# Reading a nanobody interface on a MarR-type protein

The surface this nanobody covered was mostly helical: a long stretch of one helix, the end of another with the loop that follows it, and a small piece of strand. It belonged to an HTH marR-type domain-containing protein from Pseudomonadota. All structures and outcomes here came from computer prediction, and real binding may differ.

Target sequence: MTTQSSITTCNCFAIRQAARFVSQLYERHYARAGITAAQFSLLVAIAEAGKAGMAEIAEAMVMDRTTLVRALKPLERDGYVVSEPEGKGSRKLLLTLSASGQQKLSEGVECWKAAQAEYVELVGAERADTLRDMLLAIPTGKAA

Starting nanobody: EVQLVESGGGLVQAGGSLRLSCVASGINASLYNGAWYRQPPGNERDWVATIHDDEAQYADSVKGRFTVSRDNAKNTLYLQMNSLEPEDTATYYCWDIKNFIWGQGTLVTVSS

This is the structural model for those sequences.
């Protein structure tokens, strides 16, 4: 244990360092399914919402519309996400998962389970639960 | 803590029918967003059908032959399979997207 420096007492640095480590851990697992964590999260959000509009998905992902459109392009290109008019002649598009998107979602869930297991092995189940609850409480002002 | 248990599989002749059930149990168990997948012998798991609220989507290979439905009072998801063909032989899994949970699977074998 080295002498504690001012950077290790900084809350922002500590959170950012942990986030980088954990993100890299999870991304290694998602790579087996050929997707990123962000892409997996989009597939989940669309599946959870059913036939949902861009606004609903943007809200769920905490994204503006422009960011969501850019994030969706690779998923639409690869055939995982389909957009269709809400009704005949409608300008509103509804997002759904294709059959291959449903398939990729299930693969992503298995990767997520493996990442969860590795994380819990590294930090311990009780500590993992406690840290997650504390972190989720920070931005909301509500119990996580 | 949510658990899913599939049942209703078995051996059936081509052209026959089976009805699969998936019972969800546990605190706050729900199949509001429920799905069926299947894994043919030696192959990867394939999507079959999804139900969200009262709307269903189907894989092209089963559209018109399979029907997914839900009984909220019993926390049960159903898959009615008609006009079965040998290509439908697989272990069928119920899936809850909200909790990222699969059931144990139920084997369906369709003989010619």
């Amino acid at each position: 244990m080295t002498t504690q420096s001012s950077i290790t007492t900084c809350n922002c640095f500590a959170i950012r360092q942990a986030a980088r480590f954990v993100s890299q851990l999870y991304e290694r697992h998602y790579a087996r399914a050929g997707i990123t964590a962000a892409q997996f999260s989009l597939l989940v959000a669309i599946a959870e919402a059913g036939k949902a509009g861009m606004a609903e998905i943007a809200e769920a992902m905490v994204m503006d519309r422009t960011t969501l459109v850019r994030a969706l392009k690779p998923l639409e290109r690869d055939g995982y996400v389909v957009s269709e008019p809400e009704g005949k002649g409608s300008r509103k598009l509804l997002l759904t998962l294709s059959a291959s998107g449903q398939q990729k979602l299930s693969e992503g869930v298995e990767c997520w389970k493996a990442a969860q297991a590795e994380y819990v092995e590294l930090v311990g189940a009780e500590r993992a639960d406690t840290l997650r609850d504390m972190l989720l409480a920070i931005p909301t002002g509500k119990a996580a | 803590e949510v658990q899913l248990v599939e049942s209703g599989g078995g051996l059936v002749q081509a052209g026959g029918s089976l009805r699969l059930s998936c019972v969800a149990s546990g605190i706050n168990a729900s199949l509001y967003n429920g799905a069926w997948y299947r894994q043919p012998p030696g192959n990867e798991r394939d999507w079959v059908a999804t139900i969200h609220d009262d709307e269903a989507q189907y894989a092209d290979s089963v559209k018109g032959r399979f029907t997914v439905s839900r009984d909220n009072a019993k926390n049960t998801l159903y898959l009615q399979m008609n006009s079965l063909e040998p290509e439908d032989t697989a272990t069928y899994y119920c899936w809850d997207i909200k909790n990222f949970i699969w059931g144990q699977g139920t084997l369906v074998t369709v003989s010619s």

Residues are numbered sequentially along each chain, without an antibody numbering scheme. Every swap was made in the nanobody, and each variant was compared with its parent sequence, the best design up to that point.

## 1. I97F

I97, in CDR3, rested against target L105. After I97F, the binder was predicted to bind more loosely, and the parent sequence stayed. The phenylalanine met target A47 instead, suggesting that its rigid ring could not keep the hydrophobic fit against L105.

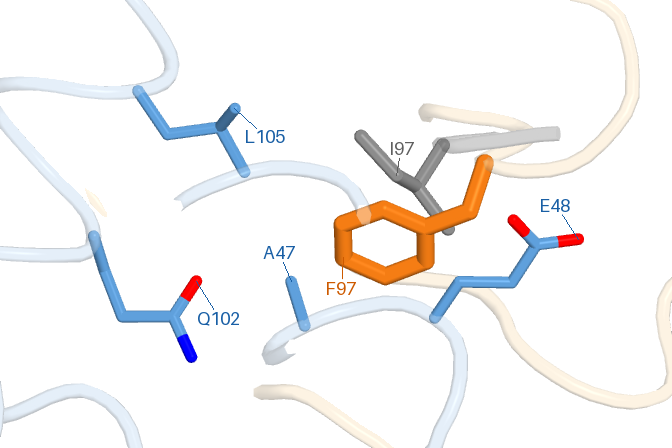
I97F near target A47, E48, Q102 and L105, with the old side chain in gray, the new one in orange and target residues in blue. Here and below, any dashes link polar atoms that lie close in one sampled model; only those that persist from model to model count as bonds in the text.

## 2. A29S, G34V, I97L and F100T

In CDR1, A29 and G34 had no lasting target contacts. In CDR3, I97 touched target L105, while F100 lay against target F40, V44, V109 and W112. Incorporating the four swaps boosted predicted affinity, and this became the parent sequence.

L97 reached both target A47 and L105. T100 kept target V109 and W112, and its backbone hydrogen-bonded to target K113. S29 and V34 still made no lasting contact. Elsewhere, binder N33 moved its hydrogen bond from the backbone of target E48 to that of A47, binder Y37 stopped packing against target Q102, and binder H52 lost its bond to target A49. CDR3 may have settled more comfortably, but no single swap could take the credit.

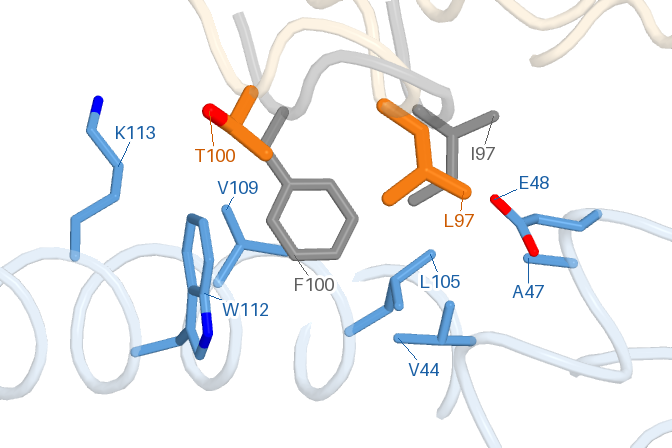
F100T and I97L near target V44, A47, E48, L105, V109, W112 and K113.

## 3. N33K, E55N, W95S and L97Y

N33 bonded to the backbone of target A47, and E55, in CDR2, grazed target K51. W95 covered target L105, S106 and V109, beside L97 on target A47 and L105. For this variant, computed binding was far lower, and the swaps were dropped. The complex could not be modelled reliably. Removing tryptophan's broad hydrophobic face was one plausible cause among the four changes.

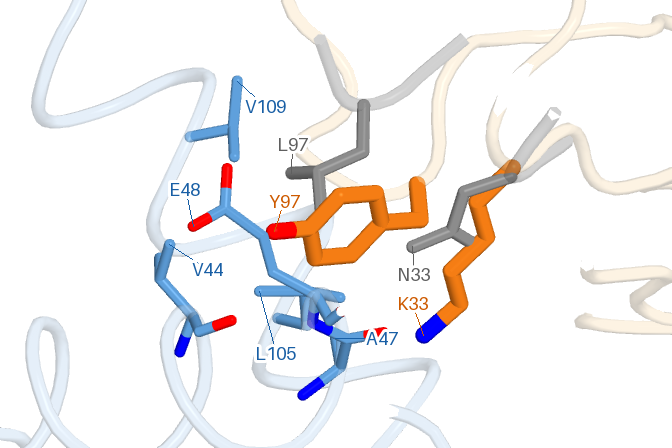
L97Y and N33K, overlaid on the parent's binding position, near target V44, A47, E48, L105 and V109.

## 4. Q57S

Q57, in CDR2, hydrogen-bonded to target Q102 and the backbone of target L97. Compared with the parent sequence, Q57S was predicted to reduce affinity sharply, so glutamine stayed. Serine made no consistent contact. Although polar, it was probably too short to reach either partner.

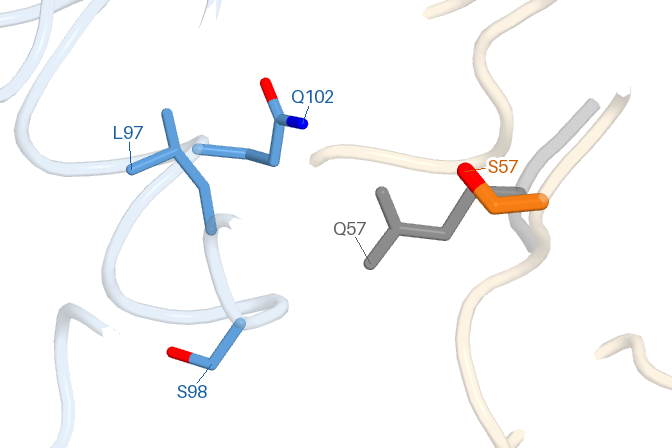
Q57S near target L97, S98 and Q102.

## 5. E55R, Q57R, L97M and T100I

E55 brushed target K51, and Q57 bonded to target L97 and Q102. Binder L97 sat on target A47 and L105, while T100 met target V109, W112 and K113. With these swaps, predicted binding suffered badly, and none was kept. No trustworthy arrangement emerged. Two new arginines near target K51 might have brought charge repulsion, though their effect was not isolated.

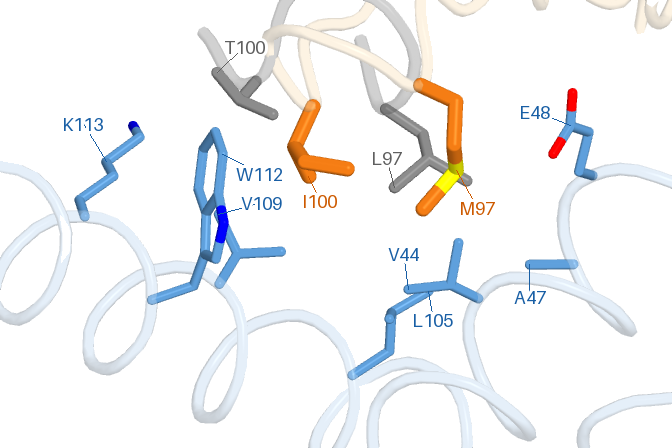
T100I and L97M near target V44, A47, E48, L105, V109, W112 and K113.

## 6. E55P

E55 made only glancing contact with target K51. After E55P, the model showed a large loss in affinity, leaving the parent sequence in place. Proline had no persistent contact, and binder H52 no longer packed against target A49. The ring may have distorted CDR2, or a weak attraction to the lysine may have been missed.

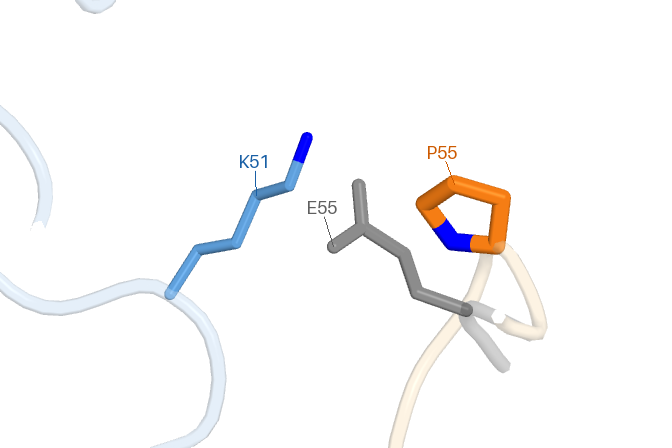
E55P near target K51.

## 7. N33K, T50Q, L97Q and T100P

N33 bonded to target A47, and T50 lay just within reach of target Q102. L97 leaned on target A47 and L105, and T100 on target V109 and W112, with a backbone bond to K113. After these swaps, the binder likely bound much more loosely, and the variant was set aside. Its placement was too uncertain to read contacts. A polar glutamine on a hydrophobic patch and a proline constraining CDR3 were both possible liabilities.

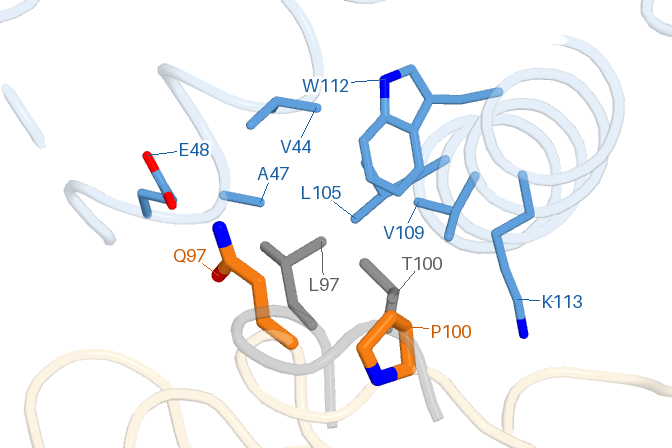
L97Q and T100P, overlaid on the parent's binding position, near target V44, A47, E48, L105, V109, W112 and K113.

## 8. T100I

T100 touched target V109 and W112 and bonded through its backbone to target K113. Incorporating T100I alone greatly reduced predicted affinity, so threonine remained. Isoleucine kept both packing partners but lacked the hydrogen bond, as the original phenylalanine had. A bulkier, nonpolar side chain may have nudged the backbone out of bonding position.

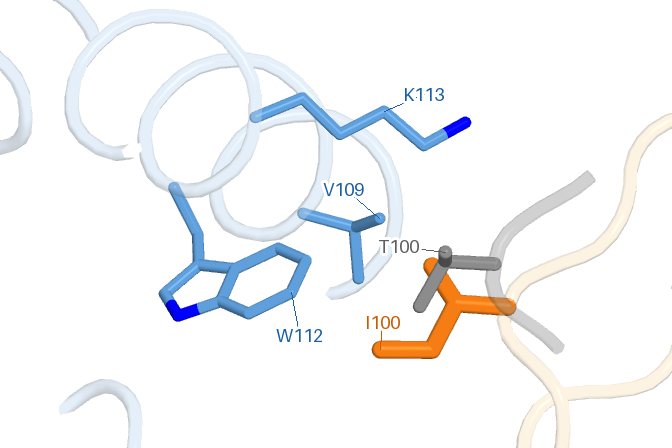
T100I near target V109, W112 and K113.

## 9. N33S

The side chain of N33 hydrogen-bonded to the backbone of target A47. For N33S, modelled binding was much lower, and the swap was discarded. The prediction gave no dependable complex. Asparagine's amide probably offered a reach and geometry that a short hydroxyl could not reproduce.

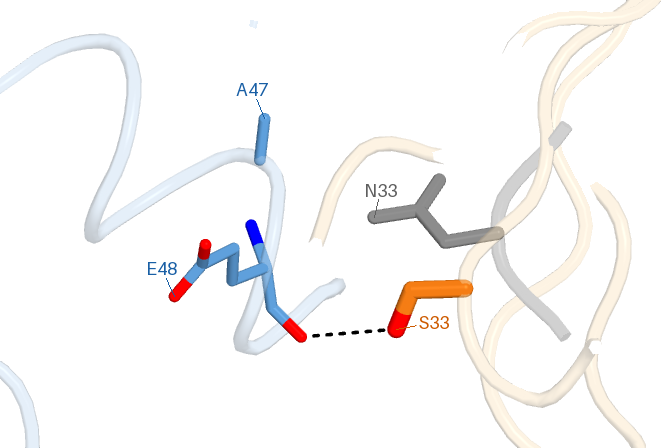
N33S near target A47 and E48.

## 10. N99S

N99, in CDR3, had no regular contact with the target. N99S was predicted to enhance affinity, and it was carried into the parent sequence. Serine had no regular contact either, so the contacts did not explain the gain. An effect on loop shape was one possibility.

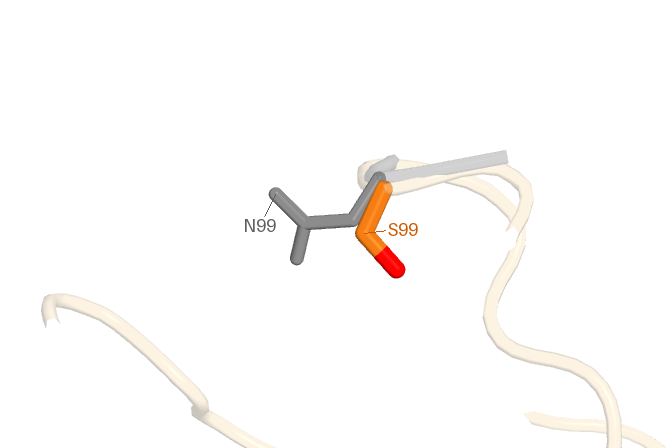
N99S, with no target residue close enough to be drawn.

## 11. T50I

T50, in CDR2, only skimmed target Q102. With T50I, computed binding suffered heavily, and threonine was retained. The model could not place the binder with confidence. Isoleucine added bulk and removed a hydroxyl, either of which might have been unwelcome beside the polar glutamine.

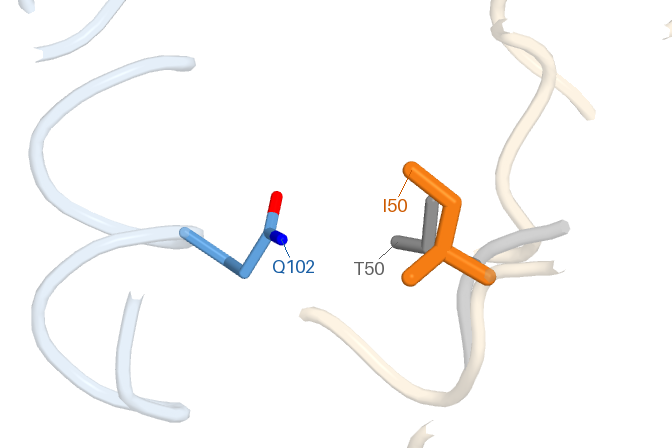
T50I near target Q102.

## 12. N33W, T50Q, H52L and Q57I

N33 bonded to target A47, T50 brushed target Q102, and Q57 bonded to target L97 and Q102. H52 packed against target A49 and G50 and bonded to the backbones of target E48 and G50. After these swaps, the binder showed a steep predicted loss in affinity, and the parent sequence stood. No reliable complex formed in the model. Replacing three hydrogen-bonding residues with hydrophobic ones plausibly dismantled the polar side of the interface.

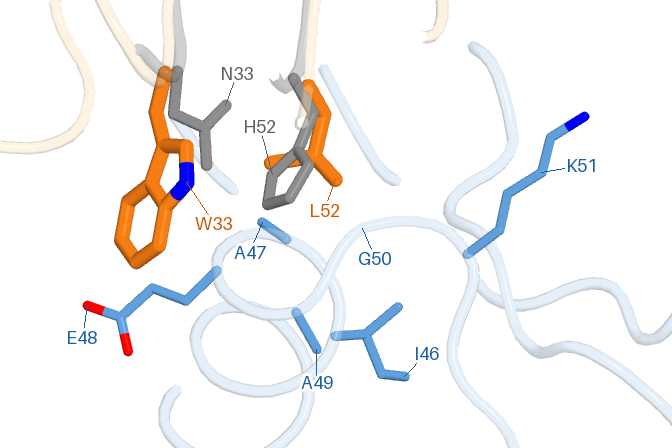
H52L and N33W, overlaid on the parent's binding position, near target I46, A47, E48, A49, G50 and K51.

## 13. T50D

T50 again began at the edge of target Q102. After T50D, the binder was expected to bind far more loosely, so the swap was left behind. Its position on the target was unresolved. Aspartate is close to threonine in size, which suggested a cost from partly burying a charge or from losing threonine's branched shape.

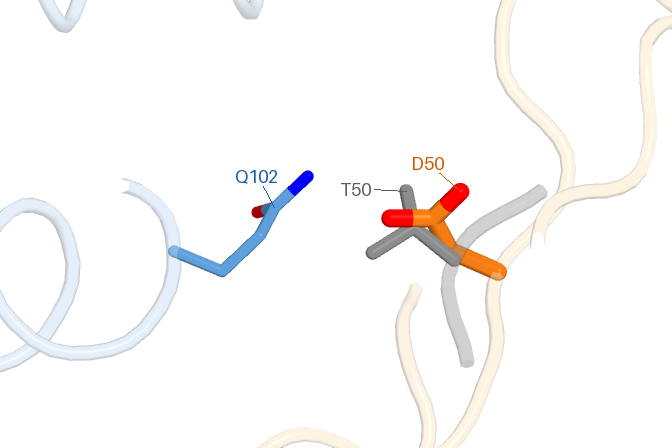
T50D, overlaid on the parent's binding position, near target Q102.

## 14. N33T, H52R, L97V and T100F

N33 bonded to target A47, and H52 engaged target E48, A49 and G50. L97 now touched target A47, E48 and L105, while T100 met target V109 and K113. Incorporating these swaps cut predicted affinity severely, and they were not kept.

T33 bonded to and packed against target E48. R52 bonded to the backbones of target E48 and A49 and still lay on A49 and G50, and binder K98 gained contact with E48. However, V97 lost target L105, and F100 traded target V109 and K113 for F40, V44 and W112. Binder Y37 and W95 lost interactions with target S106, and Q57 lost its bond to target Q102. The new contacts apparently could not repay a loosened hold on the long helix.

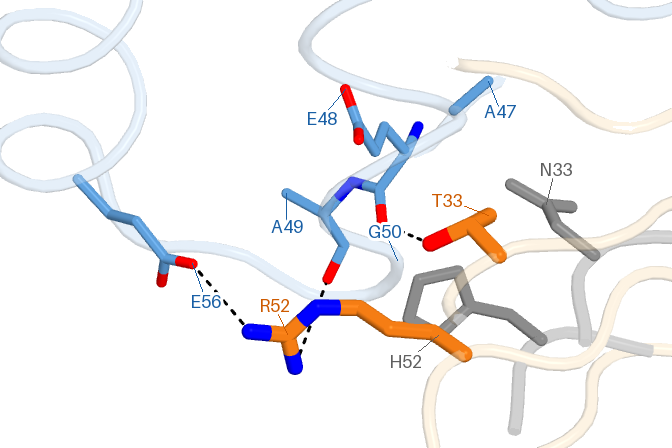
H52R and N33T near target A47, E48, A49, G50 and E56.

## 15. T50R

T50 had only its marginal contact with target Q102. For T50R, predicted binding was far lower, and the parent sequence was unchanged. Arginine reached the backbone of target A47, but hydrogen bonds vanished between binder Y37 and target S106, binder H52 and target G50, and binder Q57 and target Q102. The long side chain probably gained its bond by displacing its neighbors.

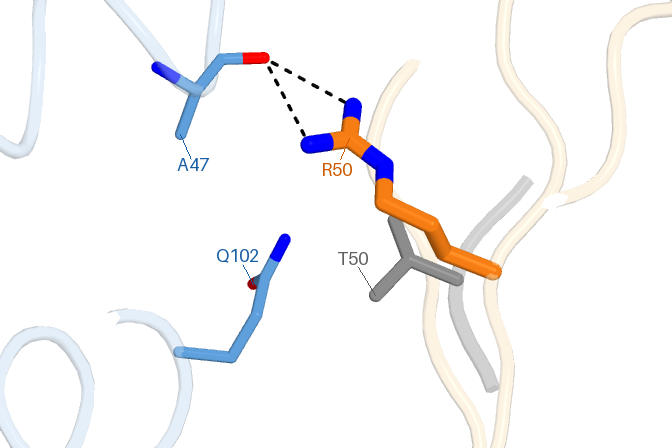
T50R near target A47 and Q102.

## The resulting design

The best design was variant 10, carrying A29S, G34V, I97L, N99S and F100T. It was predicted to bind far better than the starting nanobody, with a confidently modelled interface.

Final nanobody: EVQLVESGGGLVQAGGSLRLSCVASGINSSLYNVAWYRQPPGNERDWVATIHDDEAQYADSVKGRFTVSRDNAKNTLYLQMNSLEPEDTATYYCWDLKSTIWGQGTLVTVSS

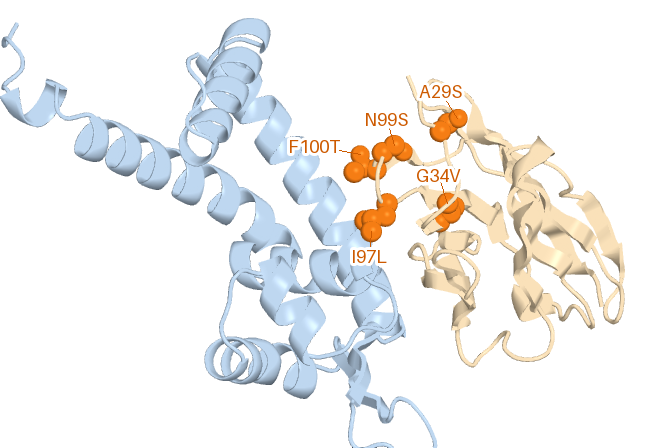
The whole final complex, with the target in pale blue, the binder in pale orange and side chains that differ from the start as orange spheres.

## What this target wants

The predictions favored hydrophobic cover for the long helix: binder W95 over target L105, S106 and V109, and leucine at binder position 97 bridging target A47 and L105. Small, polar threonine suited position 100, where the backbone bonded to target K113, and serine was preferred to asparagine at 99. Framework residues, never varied, also carried the interface. Y37 bonded to target Q102 and S106, R45 and W47 to target Q103, and W102 to target E110.

On the polar side, the models favored side chains that could reach the target's backbone: N33 to A47, H52 to E48 and G50, and Q57 to L97, with a further bond to target Q102. Binder position 50 did best as small, neutral threonine despite its slight contact.

The changes to avoid, by these predictions, were shortening binder N33 or Q57 to serine, adding bulk or charge at 50, and placing proline at 55, phenylalanine at 97 or isoleucine at 100.